Engineer: The surface this nanobody covers on its target, an endonuclease from Eubacteriales, is a strand and the helices around it, with hydrophobic side chains among charged ones.

The target sequence is: MKYNHNKNLVSNAKELRKNMTKEERHLWYDYLRYKDIRFVRQKIIGNYIVDFYCAKASLVIELDGSQHYEDKGIEYDTQRTKYLEQCGLTVVRIPNNEINSNFNGVCDYLDNLILKSLSQLR

The starting nanobody is: EVQLVESGGGLVQAGGSLRLSCAASGFTVRYHHMGWYRQAPGKQRVVVASITTLGSTNYPDSVKGRFTISRDNAKNTVYLQMNSLKPEDTAVYYCAKLLGASGEALHWGQGTQVTVSS

In silico complex, binder last:
């Protein structure tokens, strides 16, 4: 699936990819890179940059406590999530403390979510 | 389209119990933060239970030990078990799909009335 994106955000997305948090690095390098389906980091969708995106599964994965979301507040996050849902995307948010303290549980959760998302698209 | 349909409300005597159900469609409850809010007449909606994607629960002190949130992933349904009910628990109860673990609601149900008589 292809979505409109704000081209003015390209430099911001490049900087976020260079400056990933430790939790983003943990999930990316220790799990998402090894999946059979392709995930993309810091994807621009409309006026927003999302942490991790899989087009095939119509899935956005967000880490709570990411640097680029900490100062923007609940109203911003609500509008952003509703916009992404209106685009047909499933948006899930994973607390950073679960990445840090229950990584195997996060991986099991995401495995099941990916399988569910793919089965609904067939 | 996200839909949340609450049921199980009604009239109950103080000290009694009720189990509220929330049937969800348009998404899979297992993969999202979920919660229950209530709104008493003339008051703001307040959270009374939440459950994270990984199963952690949270309750305000006013209901802790008396209310339990759970989900049945096979039925795509969220429950609120309410025990030792008090007249101050009288409210419309709403199921919600939450933004995150902090408990802010993205989507609401229509609500179910709970009335606790003394």
């Amino acid at each position: 699936m292809k979505y409109n994106h704000n081209k003015n955000l390209v430099s911001n997305a490049k900087e976020l990819r260079k400056n990933m948090t430790k939790e983003e690095r943990h999930l990316w390098y220790d799990y998402l890179r090894y999946k059979d389906i392709r995930f993309v980091r810091q994807k621009i969708i409309g006026n927003y940059i999302v942490d991790f995106y899989c087009a095939k599964a119509s899935l956005v994965i967000e880490l709570d406590g990411s640097q680029h979301y900490e100062d923007k507040g609940i109203e911003y996050d609500t509008q952003r999530t509703k916009y992404l849902e209106q685009c047909g995307l499933t948006v899930v948010r994973i607390p950073n403390n679960e990445i840090n303290s229950n990584f195997n549980g996060v991986c099991d959760y995401l495995d099941n979510l990916i399988l569910k998302s793919l089965s609904q698209l067939r | 389209e996200v839909q949340l349909v609450e049921s199980g409300g009604g009239l109950v005597q103080a000290g009694g119990s009720l189990r509220l159900s929330c049937a969800a469609s348009g998404f899979t409850v297992r993969y999202h933060h979920m919660g229950w809010y209530r709104q008493a007449p003339g008051k703001q909606r307040v959270v009374v239970a939440s459950i994270t994607t990984l199963g952690s629960t949270n309750y305000p002190d006013s209901v802790k030990g008396r209310f339990t949130i759970s989900r049945d992933n096979a039925k795509n349904t969220v429950y609120l078990q309410m025990n030792s009910l008090k007249p101050e628990d009288t409210a419309v109860y709403y199921c919600a799909k939450l933004l995150g673990a902090s408990g802010e609601a993205l989507h609401w149900g229509q609500g179910t009335q709970v009335t606790v008589s003394s």

How do they meet?

Analyst: Every structure and outcome here is a computer prediction, with no laboratory measurement behind it. Numbering is sequential along each chain, not by an antibody scheme. In the binder's CDR1, Tyr31 lies along the target helix bearing Tyr109, and His33 meets the strand at Arg93 and Pro95. CDR2 touches target Glu98 and Tyr109. CDR3 covers the target helix from Ile74 to Glu85, where binder Lys97 forms a salt bridge.

Engineer: Imagine a mutant that differs from the start only by Y31I. How does its affinity compare?

Analyst: Predicted affinity is far lower. Binder Tyr31 rests against target Tyr109, Asn112, Leu113 and Lys116, with a backbone hydrogen bond to Tyr109. With isoleucine, no reliable binding arrangement emerges. A side chain that branches next to the backbone may fit poorly against this helix. The start remains the current lead.

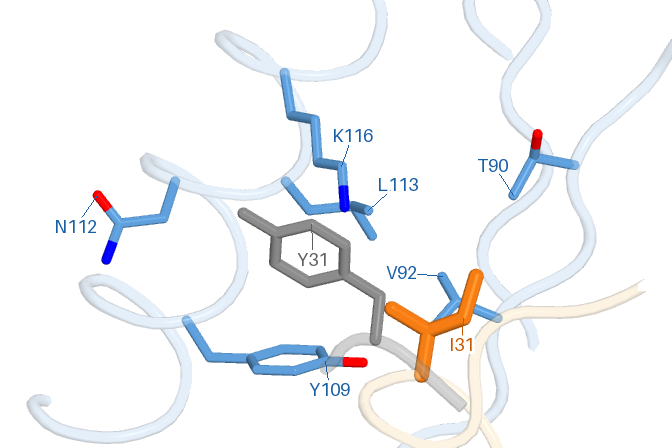
Y31I near target Tyr109, Asn112, Leu113 and Lys116, with the old side chain gray, the new one orange and target residues blue. Each close-up shows one of several predicted models, with close polar atoms joined by dashes; a bond that most other predictions lack is treated as absent in the text.

Engineer: Should A101Y be considered a gain-of-binding mutant?

Analyst: No, it is predicted to lose a great deal of binding. Ala101 in CDR3 only grazes target Asp64 and Pro95, and the tyrosine mutant cannot be placed with confidence. The large, rigid ring may need more room than this spot offers.

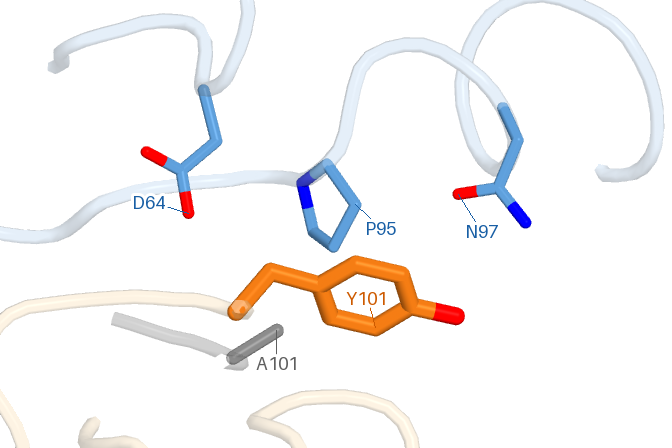
A101Y beside target Asp64, Pro95 and Asn97.

Engineer: Is Y31A likely to harm binding?

Analyst: No, it is predicted to help, and this mutant becomes the current lead. Of the tyrosine's target contacts, alanine keeps only Leu113, but binder Arg30 now makes a backbone hydrogen bond to target Tyr109. Binder His33 shifts its hydrogen bond from the target's Arg93 backbone to Asp64, while leaning on Arg93. Binder Leu106 and His107 lose hydrogen bonds to target Lys82 and Glu85. Perhaps a small side chain lets CDR1 settle in a way that tyrosine and isoleucine do not.

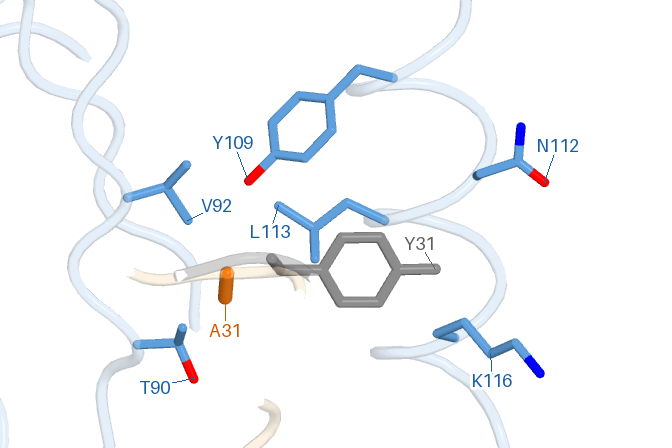
Y31A near target Tyr109, Asn112, Leu113 and Lys116.

Engineer: With Y31A carried forward, would the nanobody bind better or worse after G100L?

Analyst: Much worse, by prediction. Gly100 in CDR3 lightly brushes target Asp64 and Arg93, and leucine leaves the complex uncertain. The loop may need glycine's flexibility, or its lack of a side chain, to lie so near the strand.

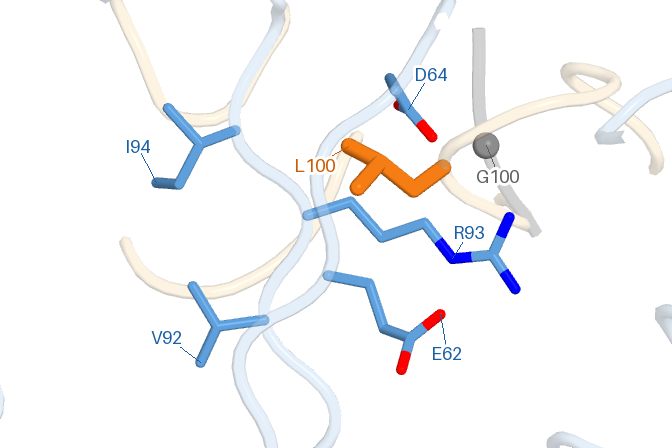
G100L laid onto the earlier design's pose, near target Glu62, Asp64 and Arg93.

Engineer: Suppose the only change to the current lead is S102D. What happens to affinity?

Analyst: It is computed to fall. Neither serine nor aspartate at this CDR3 position holds a steady contact with the target, though binder Leu106 loses touch with target Lys82. The local contacts do not explain the result.

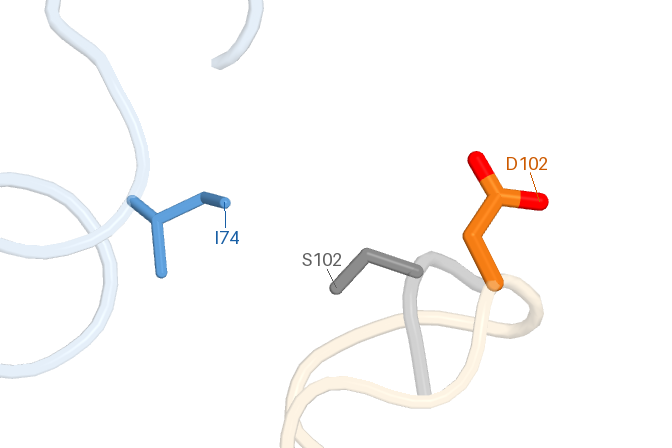
S102D with target Ile74.

Engineer: Does S56H count as a gain in binding?

Analyst: No, the prediction is a large loss. Ser56 in CDR2 hydrogen-bonds to target Glu98, while the histidine mutant has no dependable placement. A short hydroxyl side chain suits a nearby carboxylate, and a ring probably cannot match that geometry.

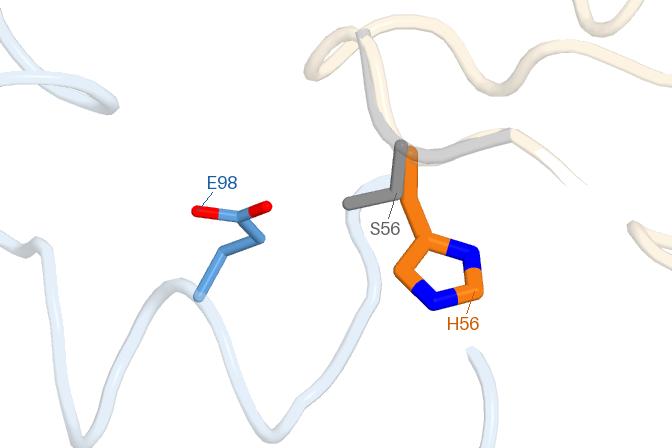
S56H laid onto the earlier design's pose, beside target Glu98.

Engineer: Is T53S likely to be harmful?

Analyst: Yes, it is predicted to be very harmful. Thr53 in CDR2 hydrogen-bonds to the backbone of target Arg93 and presses against Tyr109. Serine retains a hydroxyl, yet its binding mode is unresolved. That suggests the missing methyl group matters, through packing or by restraining the loop.

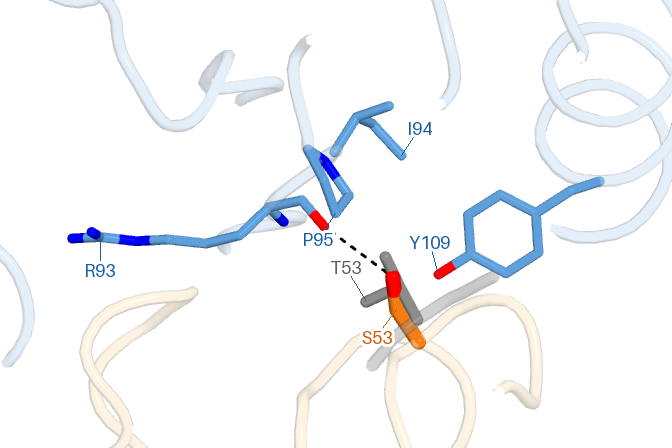
T53S among target Arg93, Ile94, Pro95 and Tyr109.

Engineer: Would binding be better or worse after T52N?

Analyst: Far worse, as modelled. Thr52 in CDR2 sits against target Pro95, and asparagine yields no trustworthy complex. Proline's nonpolar ring is plausibly a better partner for threonine's methyl group than for a polar amide.

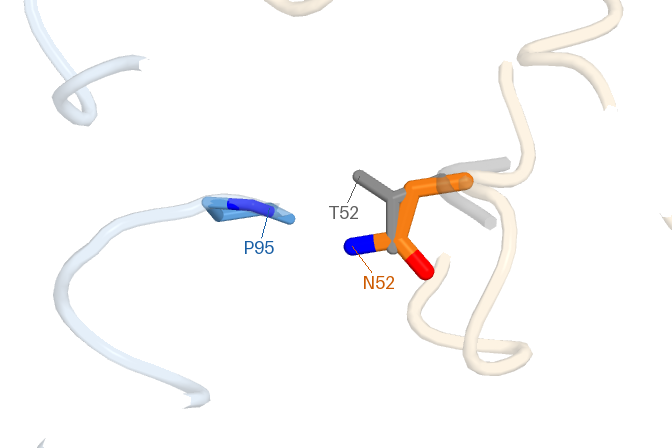
T52N beside target Pro95.

Engineer: Picture the current lead with just L99F added. How does its affinity compare?

Analyst: Expected affinity is much lower. Leu99 in CDR3 nestles against Asp77, Thr78 and Thr81 on the target helix, and with phenylalanine the binder finds no convincing position. Both residues are hydrophobic, so size or shape is the likelier problem.

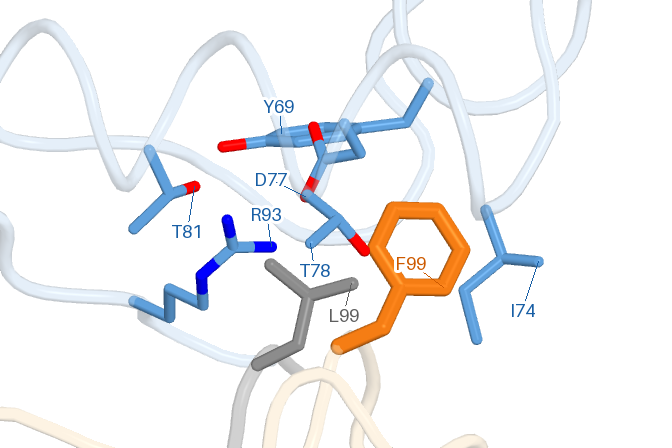
L99F near target Asp77, Thr78, Thr81 and Arg93.

Engineer: Is L99H, at the same position, a gain-of-binding substitution?

Analyst: No, computed binding drops sharply. Leucine's fit against that helix again gives way to an uncertain complex. Since a polar ring and a nonpolar ring both fare badly, this spot seems to prefer leucine's branched aliphatic shape.

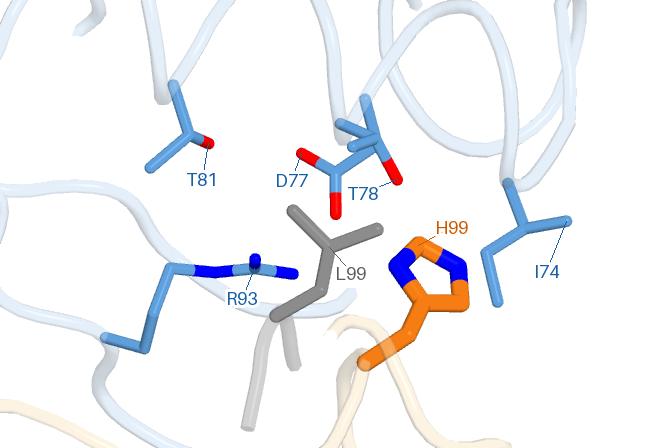
L99H near target Asp77, Thr78, Thr81 and Arg93.

Engineer: Would L54R hurt binding?

Analyst: Yes, severely, in the prediction. Leu54 in CDR2 lies among target Ile94, Glu98, Val106 and Tyr109, and the arginine mutant has no well-defined placement. Arginine could in principle pair with Glu98, but the patch is mostly hydrophobic, and burying a charge there is probably costly.

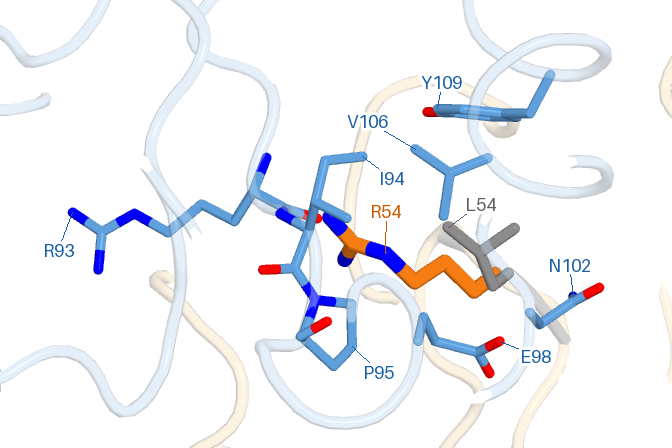
L54R laid onto the earlier design's pose, among target Ile94, Glu98, Val106 and Tyr109.

Engineer: Does the nanobody bind better or worse with A101L?

Analyst: Better, by prediction, so the current lead becomes Y31A/A101L. Binder Leu101 keeps the backbone hydrogen bond that alanine makes to target Asp64 and adds side-chain contact with Asp64 and Pro95. It seems to fill space that alanine leaves empty, without the rigid bulk of tyrosine, although the tyrosine mutant also lacks Y31A.

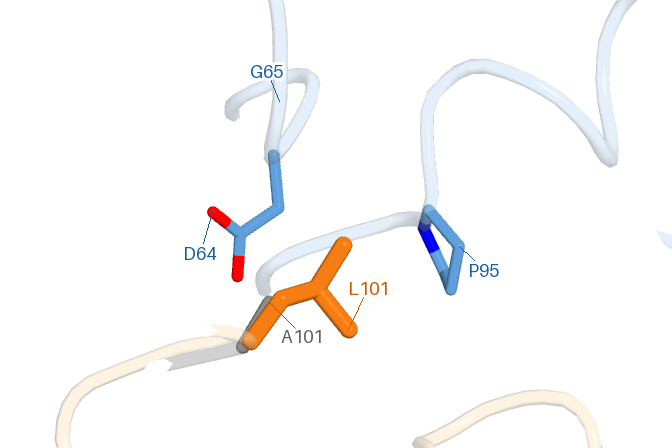
A101L beside target Asp64, Gly65 and Pro95.

Engineer: Imagine that lead altered only by E104M. Where does its affinity stand?

Analyst: It is modelled as far lower. Glu104 in CDR3 touches target Ile74, and methionine leaves no credible bound arrangement. That contact does not explain the loss, since methionine should suit an isoleucine neighbour. The charge may matter to the loop, but that is conjecture.

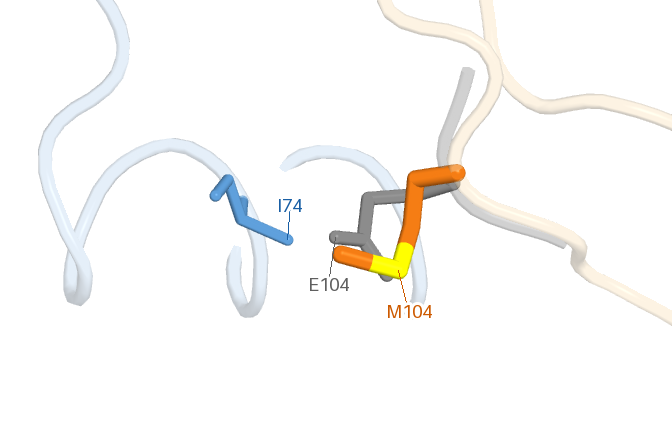
E104M beside target Ile74.

Engineer: Should L101H be classed as gaining binding?

Analyst: No, it is predicted to lose heavily. Binder His101 keeps the backbone hydrogen bond and packing with target Asp64, and even adds a hydrogen bond to it. But leucine's contact with target Pro95 disappears, and binder Leu106 parts from target Thr81. The added polar bond apparently cannot replace the nonpolar contact.

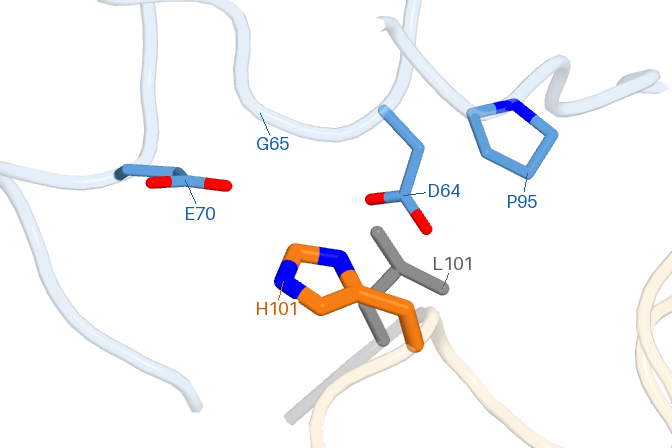
L101H near target Asp64, Gly65, Glu70 and Pro95.

Engineer: Is L101T likely to damage binding?

Analyst: Yes, predicted binding is weaker, though the drop is smaller than with histidine. Binder Thr101 retains the backbone hydrogen bond to target Asp64 and the contact with Pro95, but no longer lies against Asp64. Binder Leu106 again loses target Thr81. Keeping Pro95 covered may limit the harm.

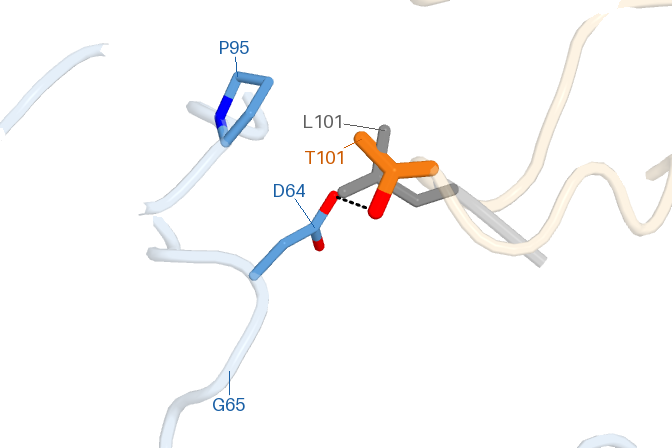
L101T beside target Asp64, Gly65 and Pro95.

Engineer: Is binding better or worse after S56K?

Analyst: Much worse, as computed. Binder Ser56 hydrogen-bonds to target Glu98, and although lysine might offer a salt bridge, the mutant cannot be positioned reliably. Taken with histidine, this suggests that a short side chain matters more here than an opposite charge.

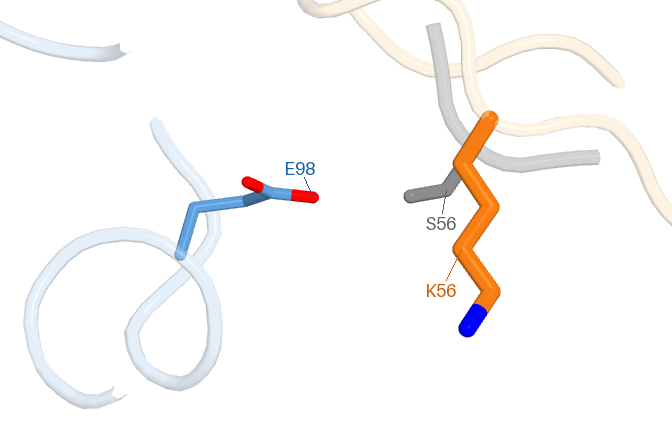
S56K beside target Glu98.

Engineer: Take a mutant that differs from the current lead only by L101N. How does its affinity compare?

Analyst: Predicted affinity is far lower. Binder Asn101 preserves both the backbone hydrogen bond and the packing with target Asp64, but gives up Pro95. Histidine shares that loss and that large drop, which supports the inference that nonpolar contact with the proline matters.

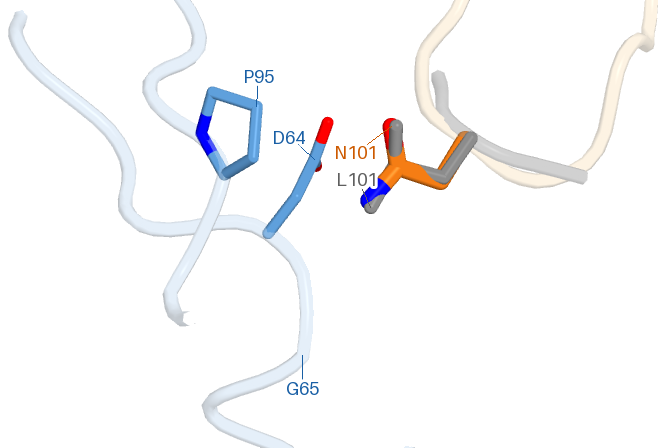
L101N beside target Asp64, Gly65 and Pro95.

Engineer: Should T53P be considered a gain-of-binding mutant?

Analyst: Yes, it gains predicted binding and becomes the current lead. Binder Pro53 stays against target Tyr109 but lacks threonine's hydrogen bond to the Arg93 backbone. Binder His33 bonds to that backbone again, leaving target Asp64, while binder Leu99 and Leu106 lose target Thr78 and Thr81, respectively. Given the serine result, nonpolar contact and a restrained backbone seem to count for more here than a hydroxyl.

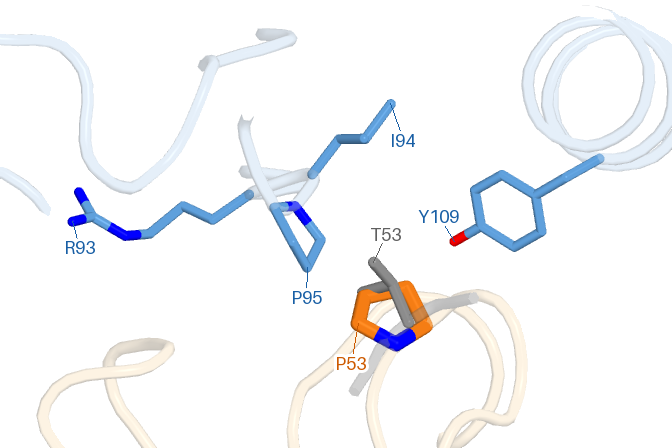
T53P among target Arg93, Ile94, Pro95 and Tyr109.

Engineer: Which design is best overall?

Analyst: Y31A/T53P/A101L, which is predicted to bind far better than the start and has a confidently modelled interface.

Its sequence is: EVQLVESGGGLVQAGGSLRLSCAASGFTVRAHHMGWYRQAPGKQRVVVASITPLGSTNYPDSVKGRFTISRDNAKNTVYLQMNSLKPEDTAVYYCAKLLGLSGEALHWGQGTQVTVSS

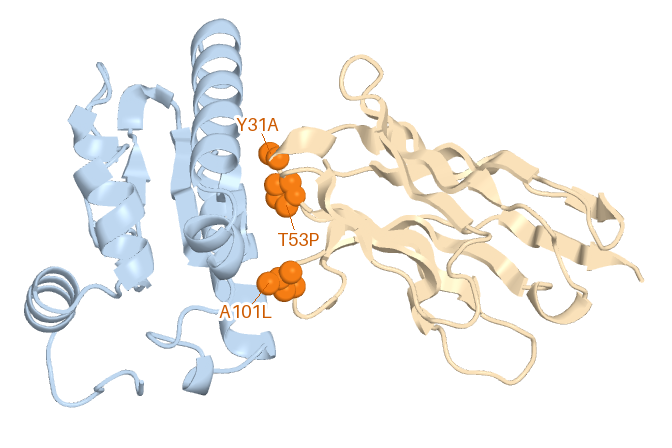
The whole final complex, with the target pale blue, the binder pale orange and the Y31A/T53P/A101L side chains as orange spheres.

Engineer: What does this target want from a binder?

Analyst: The predictions favor closely fitted nonpolar side chains around target Pro95 and Tyr109. Binder His33, Thr52 and Leu101 surround the proline, Arg30 and Pro53 meet the tyrosine, and Leu54 occupies the hydrophobic patch beside it. Along the other helix, binder Leu99 meets target Asp77, Leu106 meets Thr78, and Ser102 and Glu104 meet Ile74.

Polar anchors complete the modelled interface. Binder Ser56 hydrogen-bonds to target Glu98, and binder Lys97 pairs with target Glu85. Hydrogen bonds involving backbone link binder Arg30 to target Tyr109, His33 and Leu99 to Arg93, and Leu101 to Asp64. Binder positions 30, 33, 97 and 106 are never varied, so their preferences remain open.

Elsewhere on the binder, the predictions favor small residues at 31, 56 and 100, threonine at 52, proline at 53, leucine at 54, 99 and 101, and glutamate at 104. They disfavor aromatic rings at 99 and 101, a positive charge at 54, long or bulky residues at 56, aspartate at 102, and more polar replacements at 52, 53 and 101. Added hydrophobicity alone is not enough, as Y31I, G100L and E104M show: it appears to help only where the shape fits.